Researcher: The target is a DNA-binding protein from an unclassified Cryobacterium: MRTYNGPRALTPAEVAEKTGFAAQTLANWRGLGKGPAFYKVGRLVRYDEVILDAWIAELRGGPTPKPHKNPTTPHN

The starting antibody Fv, numbered sequentially along each chain, is: VH: EVQLVESGGGLVQPGGSLRLSCAASGFPLELMYIHWVRQAPGKGLEWVAATLAYLGDTTYADSVKGRFTISADTSKNTAYLQMNSLRAEDTAVYYCARAHPMFNNLLAYWGQGTLVTVSS VL: DIQMTQSPSSLSASVGDRVTITCRASQSIGDDLAWYQQKPGKAPKLLIYSASTLQSGVPSRFSGSRSGTDFTLTISSLQPEDFATYYCQQYNSGITFGQGTKVEIK

This is the structural model for those sequences.
């Protein structure tokens, strides 16, 4: 059962759905320093949607979105 | 167009301090991995530090840990390298570079560099 | 740490020559190898990544290949603007550069 814990935190499965990359590809990339940046809450992998959207925009050559003013997950 | 412009280099005495700036345009700096790489005169390239400022993901080469601090100011779209306790072997051209979006450690875009000379 | 051993340290060549530069990793790095070109007084420029993928805007006379932990940069027909220093860089684990290969006018 998937639980959404904030508007900007995505699971690997949600990133796979959003980007079209397989979840196993994302997992392999995390171990190799490839793909979108991620963070961990305990053992759980999470992707910040702002970081992910910037990553997607850079891959497609579009304008990179500015960070939103109200982050929903702890970082920095 | 992605651009990076370093500044703040100069002549400094051993034991001194200097802060380098890397002003970015064409992308939000805090959302991309930013690296500092240095090159001593007539020598090869040496990685110094990296940050993904938005997530606070910061790393340093062993040769600079405890002496150098990387930071960013999102309002100015600028990264900084604070260099303390400088030594003669820190003399180099310092480049900032932005990673390729696909690969955190692949340095796709480079500034023109700023020279730091550490000499008595 | 992954060490990158680049050879030769320098070479002399004429316009039109085929030039080959090699880089060896001290352990497996898969295809996580980039080649950079640096001209005097300029920043390095990314030429090739993932061992054989040309960066956008790089002329097709540049190519890269891999055999195990050995990597090769080839310039099929050297042009006057290709006289520079070339660096390999691994990005499999951290960042390590080769020591560079200076390509000079014969």
């Amino acid at each position: 059962m998937r639980t959404y814990n904030g508007p900007r935190a995505l699971t690997p499965a949600e990133v796979a759905e959003k980007t079209g990359f397989a979840a196993q590809t994302l997992a392999n990339w995390r171990g190799l320093g490839k793909g979108p940046a991620f963070y961990k809450v305990g053992r759980l992998v999470r992707y910040d949607e702002v970081i992910l959207d910037a990553w997607i925009a850079e891959l497609r050559g579009g304008p990179t979105p500015k960070p939103h003013k109200n982050p929903t997950t702890p970082h920095n | 167009e992605v651009q990076l412009v370093e500044s703040g280099g100069g002549l400094v005495q051993p034991g001194g301090s200097l802060r380098l700036s890397c002003a970015a345009s064409g992308f939000p700096l805090e959302l991309m991995y930013i690296h500092w790489v240095r090159q001593a005169p007539g020598k090869g390239l040496e990685w110094v530090a990296a940050t993904l400022a938005y997530l606070g993901d910061t790393t340093y080469a062993d040769s600079v840990k405890g002496r150098f601090t990387i930071s960013a100011d999102t309002s100015k779209n600028t990264a900084y390298l604070q260099m303390n306790s400088l030594r003669a072997e820190d003399t180099a051209v310092y480049y900032c570079a932005r990673a390729h979006p696909m690969f955190n450690n692949l340095l796709a875009y480079w500034g023109q560099g700023t020279l730091v000379t550490v000499s008595s | 740490d992954i060490q990158m051993t680049q050879s030769p340290s320098s070479l002399s060549a004429s316009v039109g020559d085929r030039v080959t530069i090699t880089c060896r990793a001290s352990q497996s790095i898969g295809d996580d190898l980039a080649w950079y070109q640096q001209k005097p007084g300029k920043a390095p420029k990314l030429l090739i990544y993932s061992a054989s993928t040309l960066q956008s805007g790089v002329p097709s006379r540049f190519s890269g290949s891999r055999s195990g932990t050995d990597f090769t940069l080839t310039i099929s027909s050297l042009q006057p603007e290709d006289f520079a220093t070339y660096y390999c860089q691994q990005y499999n684990s951290g960042i390590t550069f080769g020591q560079g290969t200076k390509v000079e006018i014969k």

Modeller: None of these binders has been made or tested, so every structure and binding effect is a prediction.

Researcher: Is my colleague right that heavy L55G/M102T is predicted to bind more poorly than our template, the starting design?

Modeller: Yes, predicted binding is weaker. In the template, heavy M102 in CDR-H3 rests against target W29, W55 and L59, and its backbone hydrogen-bonds to that of target G35. Heavy L55 in CDR-H2 only grazes the target. The mutant has no reliable pose. Threonine may be too short and polar for that hydrophobic patch, though the glycine could also contribute.

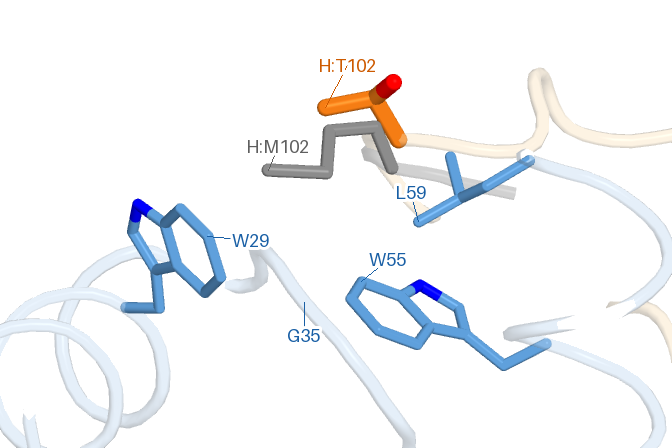
Heavy M102T laid onto the template's pose near target W29, G35, W55 and L59, with the old side chain gray, the new one orange and target residues blue. Here and below, any dashes link polar atoms that lie close in one sampled model; only those that persist from model to model count as bonds in the text.

Researcher: Does heavy P101L/M102A raise, lower or preserve predicted binding?

Modeller: It lowers it. Heavy P101 lies against target E58 and L59, with a backbone hydrogen bond to target W55. The mutant cannot be placed confidently. Alanine removes most of methionine's hydrophobic reach, and losing proline may loosen the loop, but the two effects are not separated.

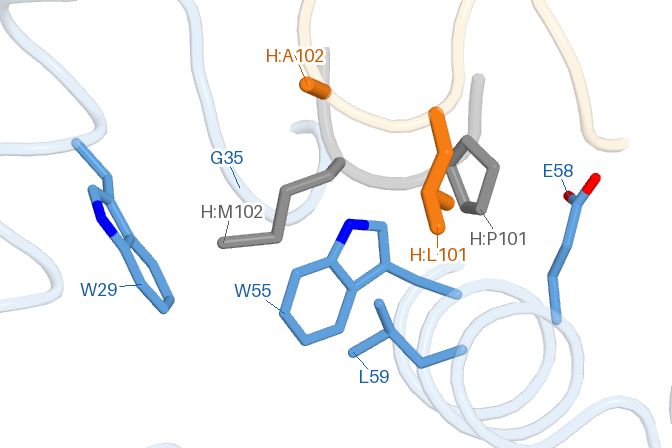
Heavy P101L/M102A with target W29, G35, W55, E58 and L59.

Researcher: How would you characterise heavy P28L/E30W/M102I?

Modeller: Modelled binding is impaired. Heavy P28 and E30 in CDR-H1 have no stable target contacts to lose, and the mutant's pose is uncertain. Branched isoleucine may fit less well than flexible methionine. All three mutants replacing heavy M102 fare worse, but each carries other changes.

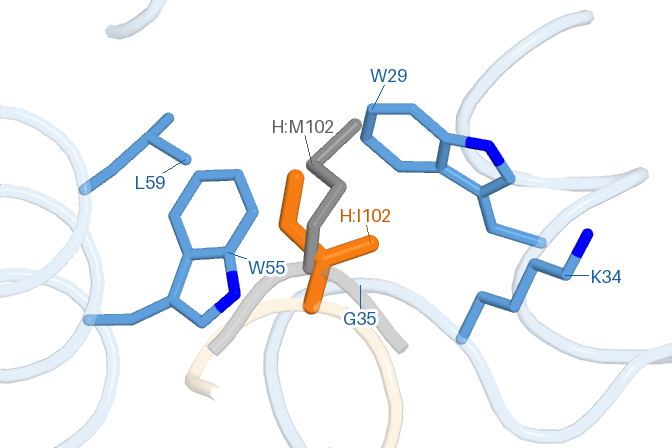
Heavy M102I with target W29, K34, G35, W55 and L59.

Researcher: Say we introduce heavy E30K. Gain, loss or no real change?

Modeller: A predicted loss. Heavy E30 has no lasting contact with the target, and the mutant has no dependable pose, so contacts do not explain the result.

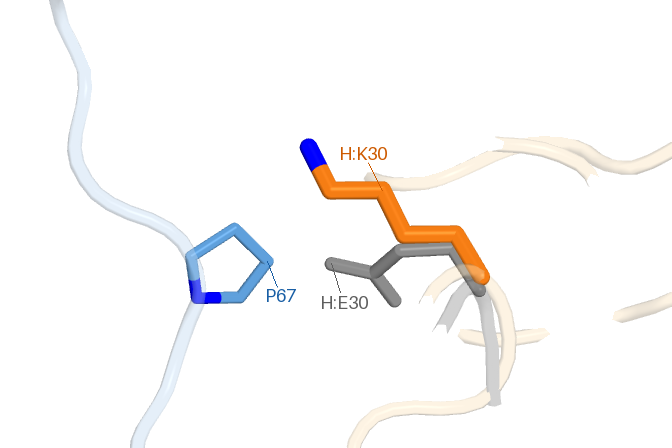
Heavy E30K laid onto the template's pose, with target P67.

Researcher: My colleague expects heavy P28S to bind more poorly than the template. Do you agree?

Modeller: No, predicted binding is comparable. The pose shifts, but neither proline nor serine steadily engages the target. The template stays.

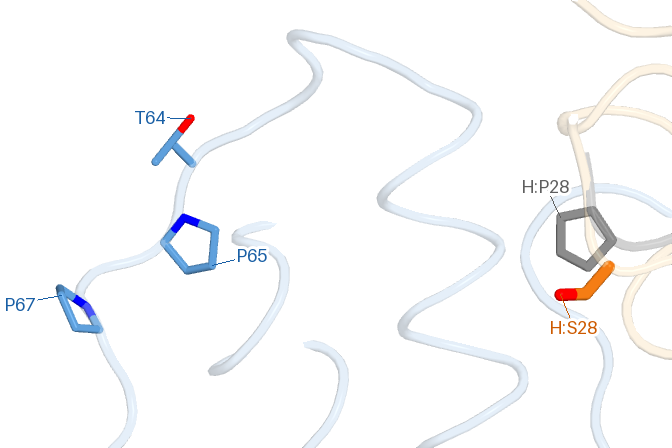
Heavy P28S with target T64, P65 and P67.

Researcher: Does heavy E30L/F103S with light D32S raise, lower or preserve binding?

Modeller: It lowers computed binding. In the template, target K34 meets both heavy F103, which lies against it, and light D32, which forms a salt bridge. Serines supply neither a broad nonpolar face nor a negative charge. That may explain the loss, but the new pose is unresolved and heavy E30 changes too.

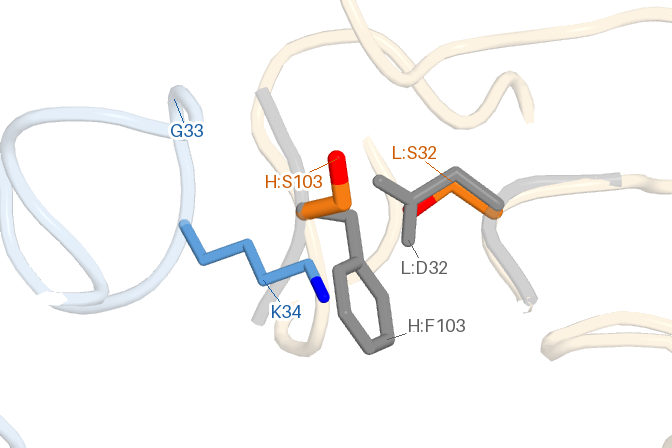
Heavy F103S and light D32S laid onto the template's pose, with target G33 and K34.

Researcher: Characterise the outcome of heavy E30P/L55I/N104D.

Modeller: Predicted binding is impaired. Heavy N104 sits against target G33, their backbones hydrogen-bonded, while heavy L55 brushes target A37, F38, Y39 and I51. Aspartate adds charge, isoleucine moves a branch and proline restricts the backbone. Without a trustworthy pose, I cannot say which matters.

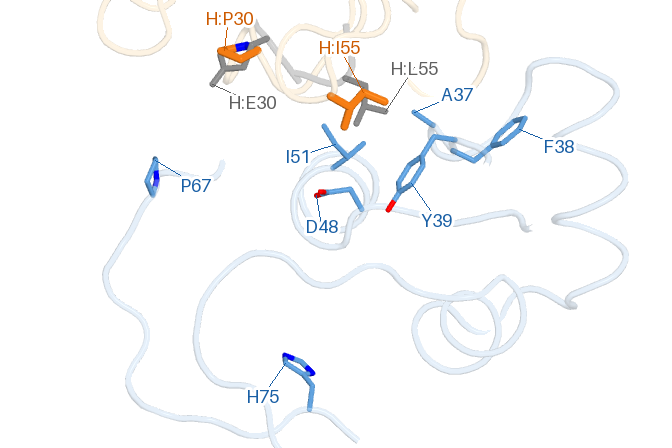
Heavy E30P/L55I with target residues including A37, F38, Y39 and I51.

Researcher: Suppose we make heavy P28L alone. Gain, loss or no real change?

Modeller: No real change is predicted. Like serine, leucine finds no steady partner, although the pose moves. This suggests the earlier loss with heavy P28L/E30W/M102I involves its other changes. The starting design remains the template.

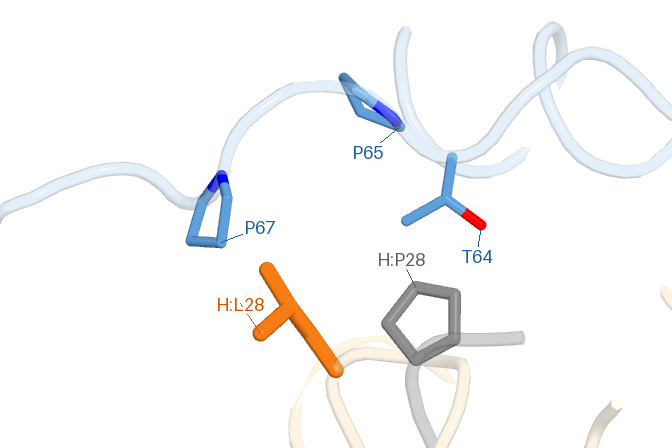
Heavy P28L with target T64, P65 and P67.

Researcher: Would heavy L31W/F103R with light Y91W bind more poorly, as my colleague thinks?

Modeller: Yes, according to the prediction. Heavy L31 nestles against V50, I51 and A54 on a target helix, heavy F103 meets target K34, and light Y91 skims target L32. No convincing pose emerges for the mutant. Tryptophan might crowd the helix, and arginine might repel the lysine.

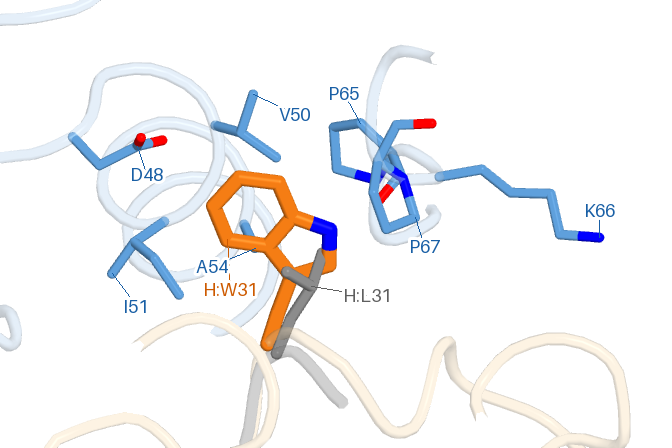
Heavy L31W laid onto the template's pose, with target residues including V50, I51 and A54.

Researcher: Does heavy L31N/A53V/L55I raise, lower or preserve binding?

Modeller: It lowers predicted binding, and the pose is uncertain. Asparagine may cover target V50, I51 and A54 less well than leucine. Heavy A53 has no regular target contact, but two new beta-branched residues could distort CDR-H2, so polarity alone cannot be blamed.

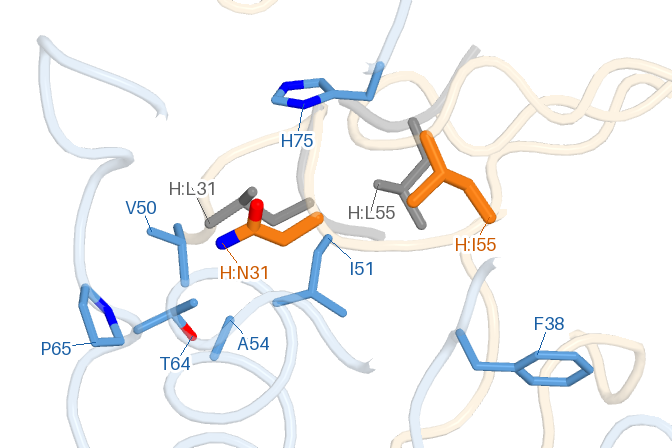
Heavy L31N/L55I laid onto the template's pose, with target residues including F38, V50, I51 and A54.

Researcher: How would you describe the outcome of heavy L31F/L52V/Y54F?

Modeller: Computed binding is impaired. All three original residues touch target I51, and heavy Y54 also meets target D48 and V50. The mutant's placement is unreliable. Since all the replacements are hydrophobic, side-chain shape or the lost tyrosine hydroxyl may matter here.

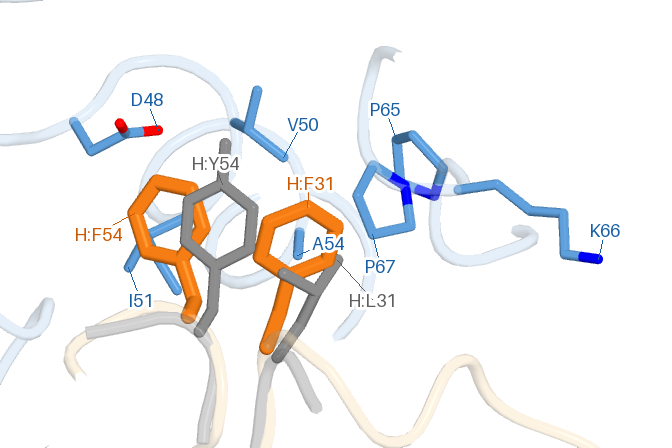
Heavy L31F/Y54F laid onto the template's pose, with target residues including D48, V50, I51 and A54.

Researcher: Say we introduce heavy N105R. Gain, loss or no real change?

Modeller: A large predicted gain, and this mutant becomes the template. Heavy N105 in CDR-H3 has no stable target contact, whereas arginine hydrogen-bonds to the backbone of target L32. Its longer side chain probably reaches a carbonyl that asparagine cannot. Heavy M102 also gains packing against target G35, suggesting a better-seated loop.

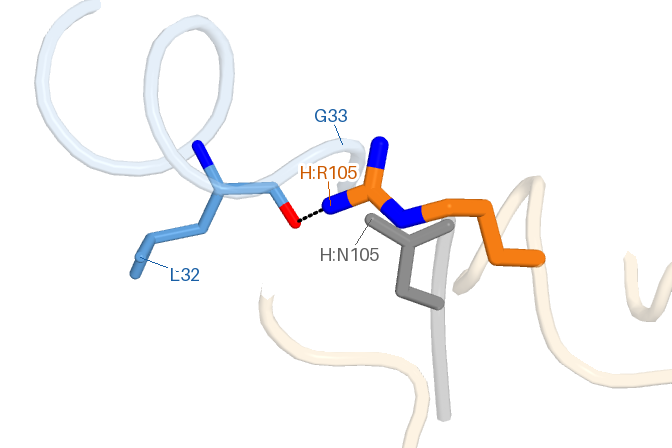
Heavy N105R with target L32 and G33.

Researcher: My colleague expects heavy Y54R with light N92R to bind more poorly than this template. Your opinion?

Modeller: No, it is predicted to bind more strongly, and both changes carry forward. Heavy R54 keeps tyrosine's contacts with target D48, V50 and I51 and adds a salt bridge to D48. Arginine's hydrocarbon stem and charged tip plausibly suit this hydrophobic patch with an acidic edge.

Light R92 in CDR-L3 lies against target L32, which asparagine only grazes, although it brings positive charge near target K34. Elsewhere, heavy L55 gains packing with target Y39, and heavy L31 loses it with target I51. Neither change can take sole credit.

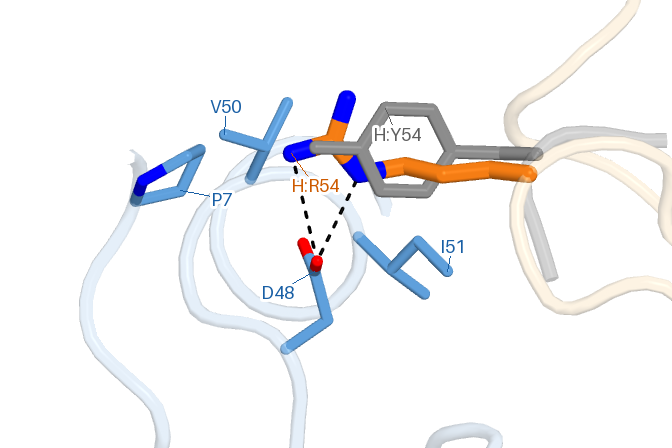
Heavy Y54R with target P7, D48, V50 and I51.

Researcher: Does heavy R105G raise, lower or preserve binding?

Modeller: It lowers modelled binding. Glycine loses the hydrogen bond to the backbone of target L32 and makes no steady contact instead. This supports a direct role for the arginine side chain, which stays in the template.

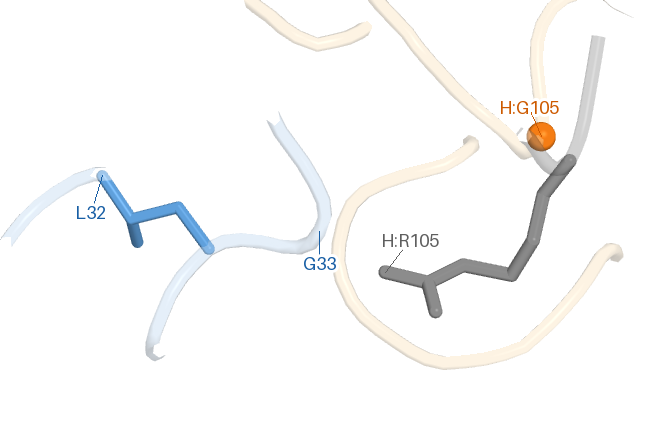
Heavy R105G with target L32 and G33.

Researcher: Characterise the outcome of heavy M32W/A99N/P101V.

Modeller: Predicted binding improves, and all three changes join the template. In the preceding template, heavy M32 and P101 each pack only against target E58. Heavy W32 now spreads across target A54, W55 and E58, while heavy V101 meets target W55, E58 and L59 and keeps the backbone hydrogen bond to W55.

Heavy L31 regains target I51, heavy M102 loses its packing with target G35, and heavy 99 has no consistent contact either way. Fuller coverage of the helix by the indole ring and valine is a plausible cause, though no change is isolated.

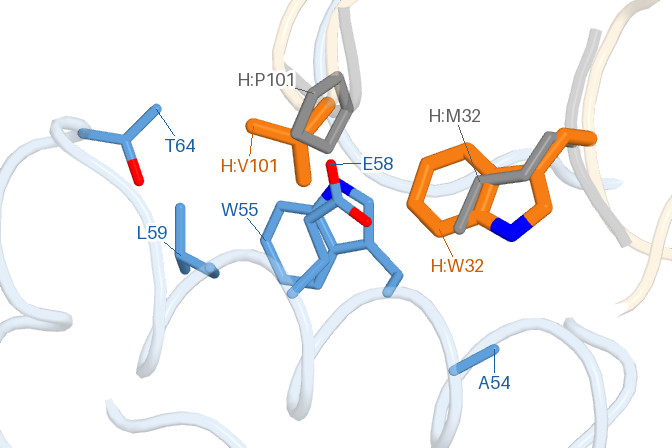
Heavy M32W/P101V with target A54, W55, E58, L59 and T64.

Researcher: Suppose we make heavy L31V. Gain, loss or no real change?

Modeller: No real change in predicted binding. The smaller valine still reaches target V50, I51 and A54. Heavy R54 picks up target P7, while heavy W32 loses target W55. The template keeps leucine.

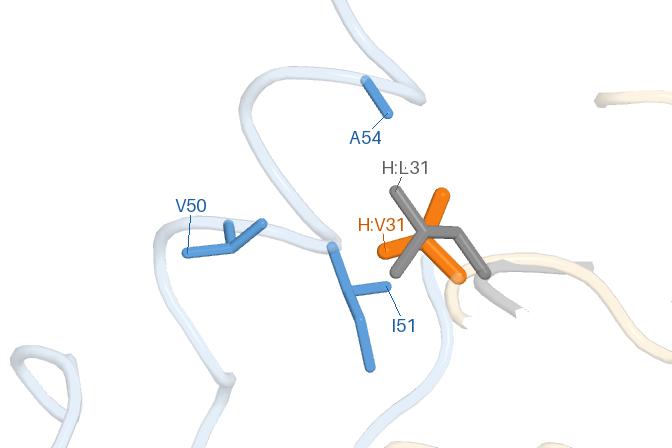
Heavy L31V with target V50, I51 and A54.

Researcher: Is my colleague right to expect poorer binding from heavy N104T with light D32W/R92V?

Modeller: No, computed binding is comparable, so the template stands. Heavy T104 keeps the backbone pairing with target G33 and trades packing for another hydrogen bond to that backbone. Light D32 has no steady contact in this template, and tryptophan there reaches target L32, while light V92 gives up arginine's contact with the same residue. These exchanges may cancel.

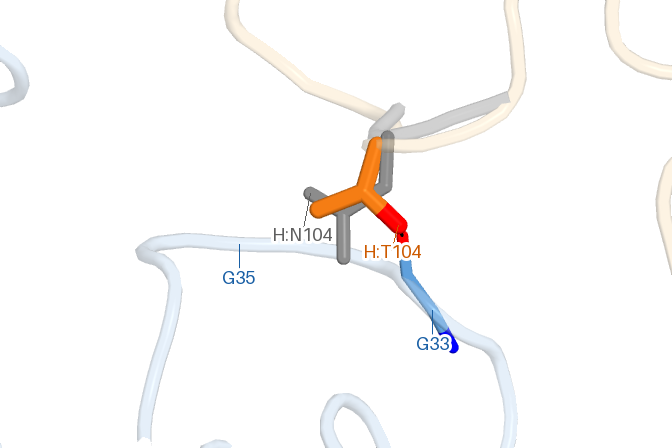
Heavy N104T with target G33 and G35.

Researcher: Does heavy L31Q/N104L raise, lower or preserve binding?

Modeller: It preserves predicted binding, and neither change is kept. Heavy Q31 still meets target V50, I51 and A54, perhaps through its methylene groups. Heavy L104 retains the backbone hydrogen bond and packing with target G33 and adds target A37. A bond between backbones needs no particular side chain, which may explain the tolerance.

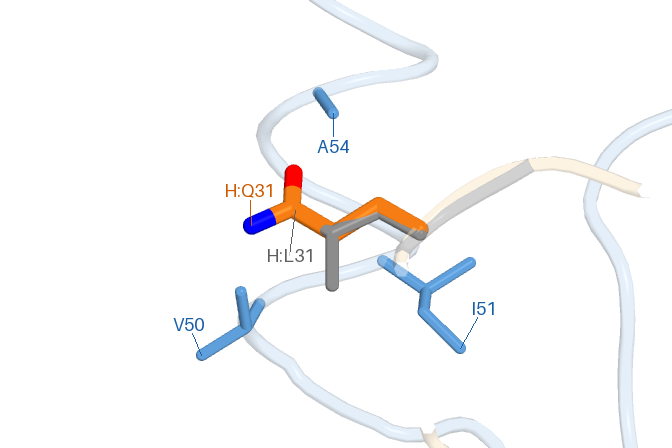
Heavy L31Q with target V50, I51 and A54, the template laid onto the mutant's pose.

Researcher: Which design is best overall?

Modeller: The one carrying heavy M32W/Y54R/A99N/P101V/N105R and light N92R. It is predicted to bind far better than the start, with a confidently modelled interface.

Its sequence is: VH: EVQLVESGGGLVQPGGSLRLSCAASGFPLELWYIHWVRQAPGKGLEWVAATLARLGDTTYADSVKGRFTISADTSKNTAYLQMNSLRAEDTAVYYCARNHVMFNRLLAYWGQGTLVTVSS VL: DIQMTQSPSSLSASVGDRVTITCRASQSIGDDLAWYQQKPGKAPKLLIYSASTLQSGVPSRFSGSRSGTDFTLTISSLQPEDFATYYCQQYRSGITFGQGTKVEIK

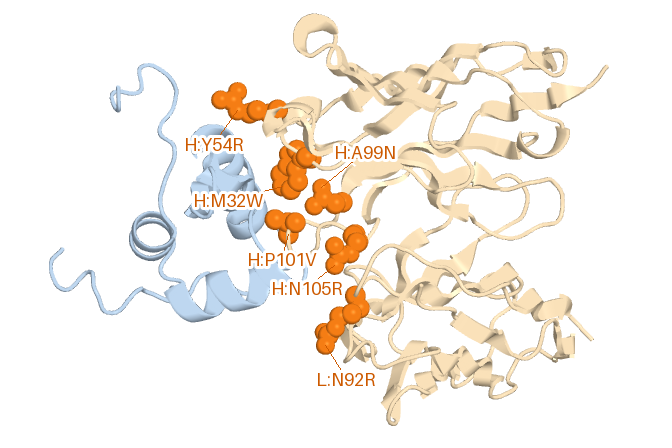
The whole final complex, with the target pale blue, the binder pale orange and side chains that differ from the start as orange spheres.

Researcher: What does this target want from a binder?

Modeller: The predictions most clearly favor arginine at heavy 105, reaching the backbone of target L32. From combined changes, they also favor arginine at heavy 54 beside target D48, tryptophan at heavy 32 and valine at heavy 101 against the target helix around W55, and a light-chain side chain covering target L32.

The favored design retains heavy M102 against target W29 and L59, heavy F103 against target K34, heavy L52 and L55 on target I51, and the salt bridge from heavy R98 to target E58. Backbone hydrogen bonds join heavy 102 and 104 to target G35 and G33.

In the backgrounds tried, heavy 28 accepts serine or leucine, heavy 31 valine or glutamine, and heavy 104 threonine or leucine. The predictions argue against heavy E30K. More tentatively, because these come with other changes, they disfavor replacing heavy M102 or F103, aromatics or asparagine at heavy 31, glycine or isoleucine at heavy 55, and aspartate at heavy 104.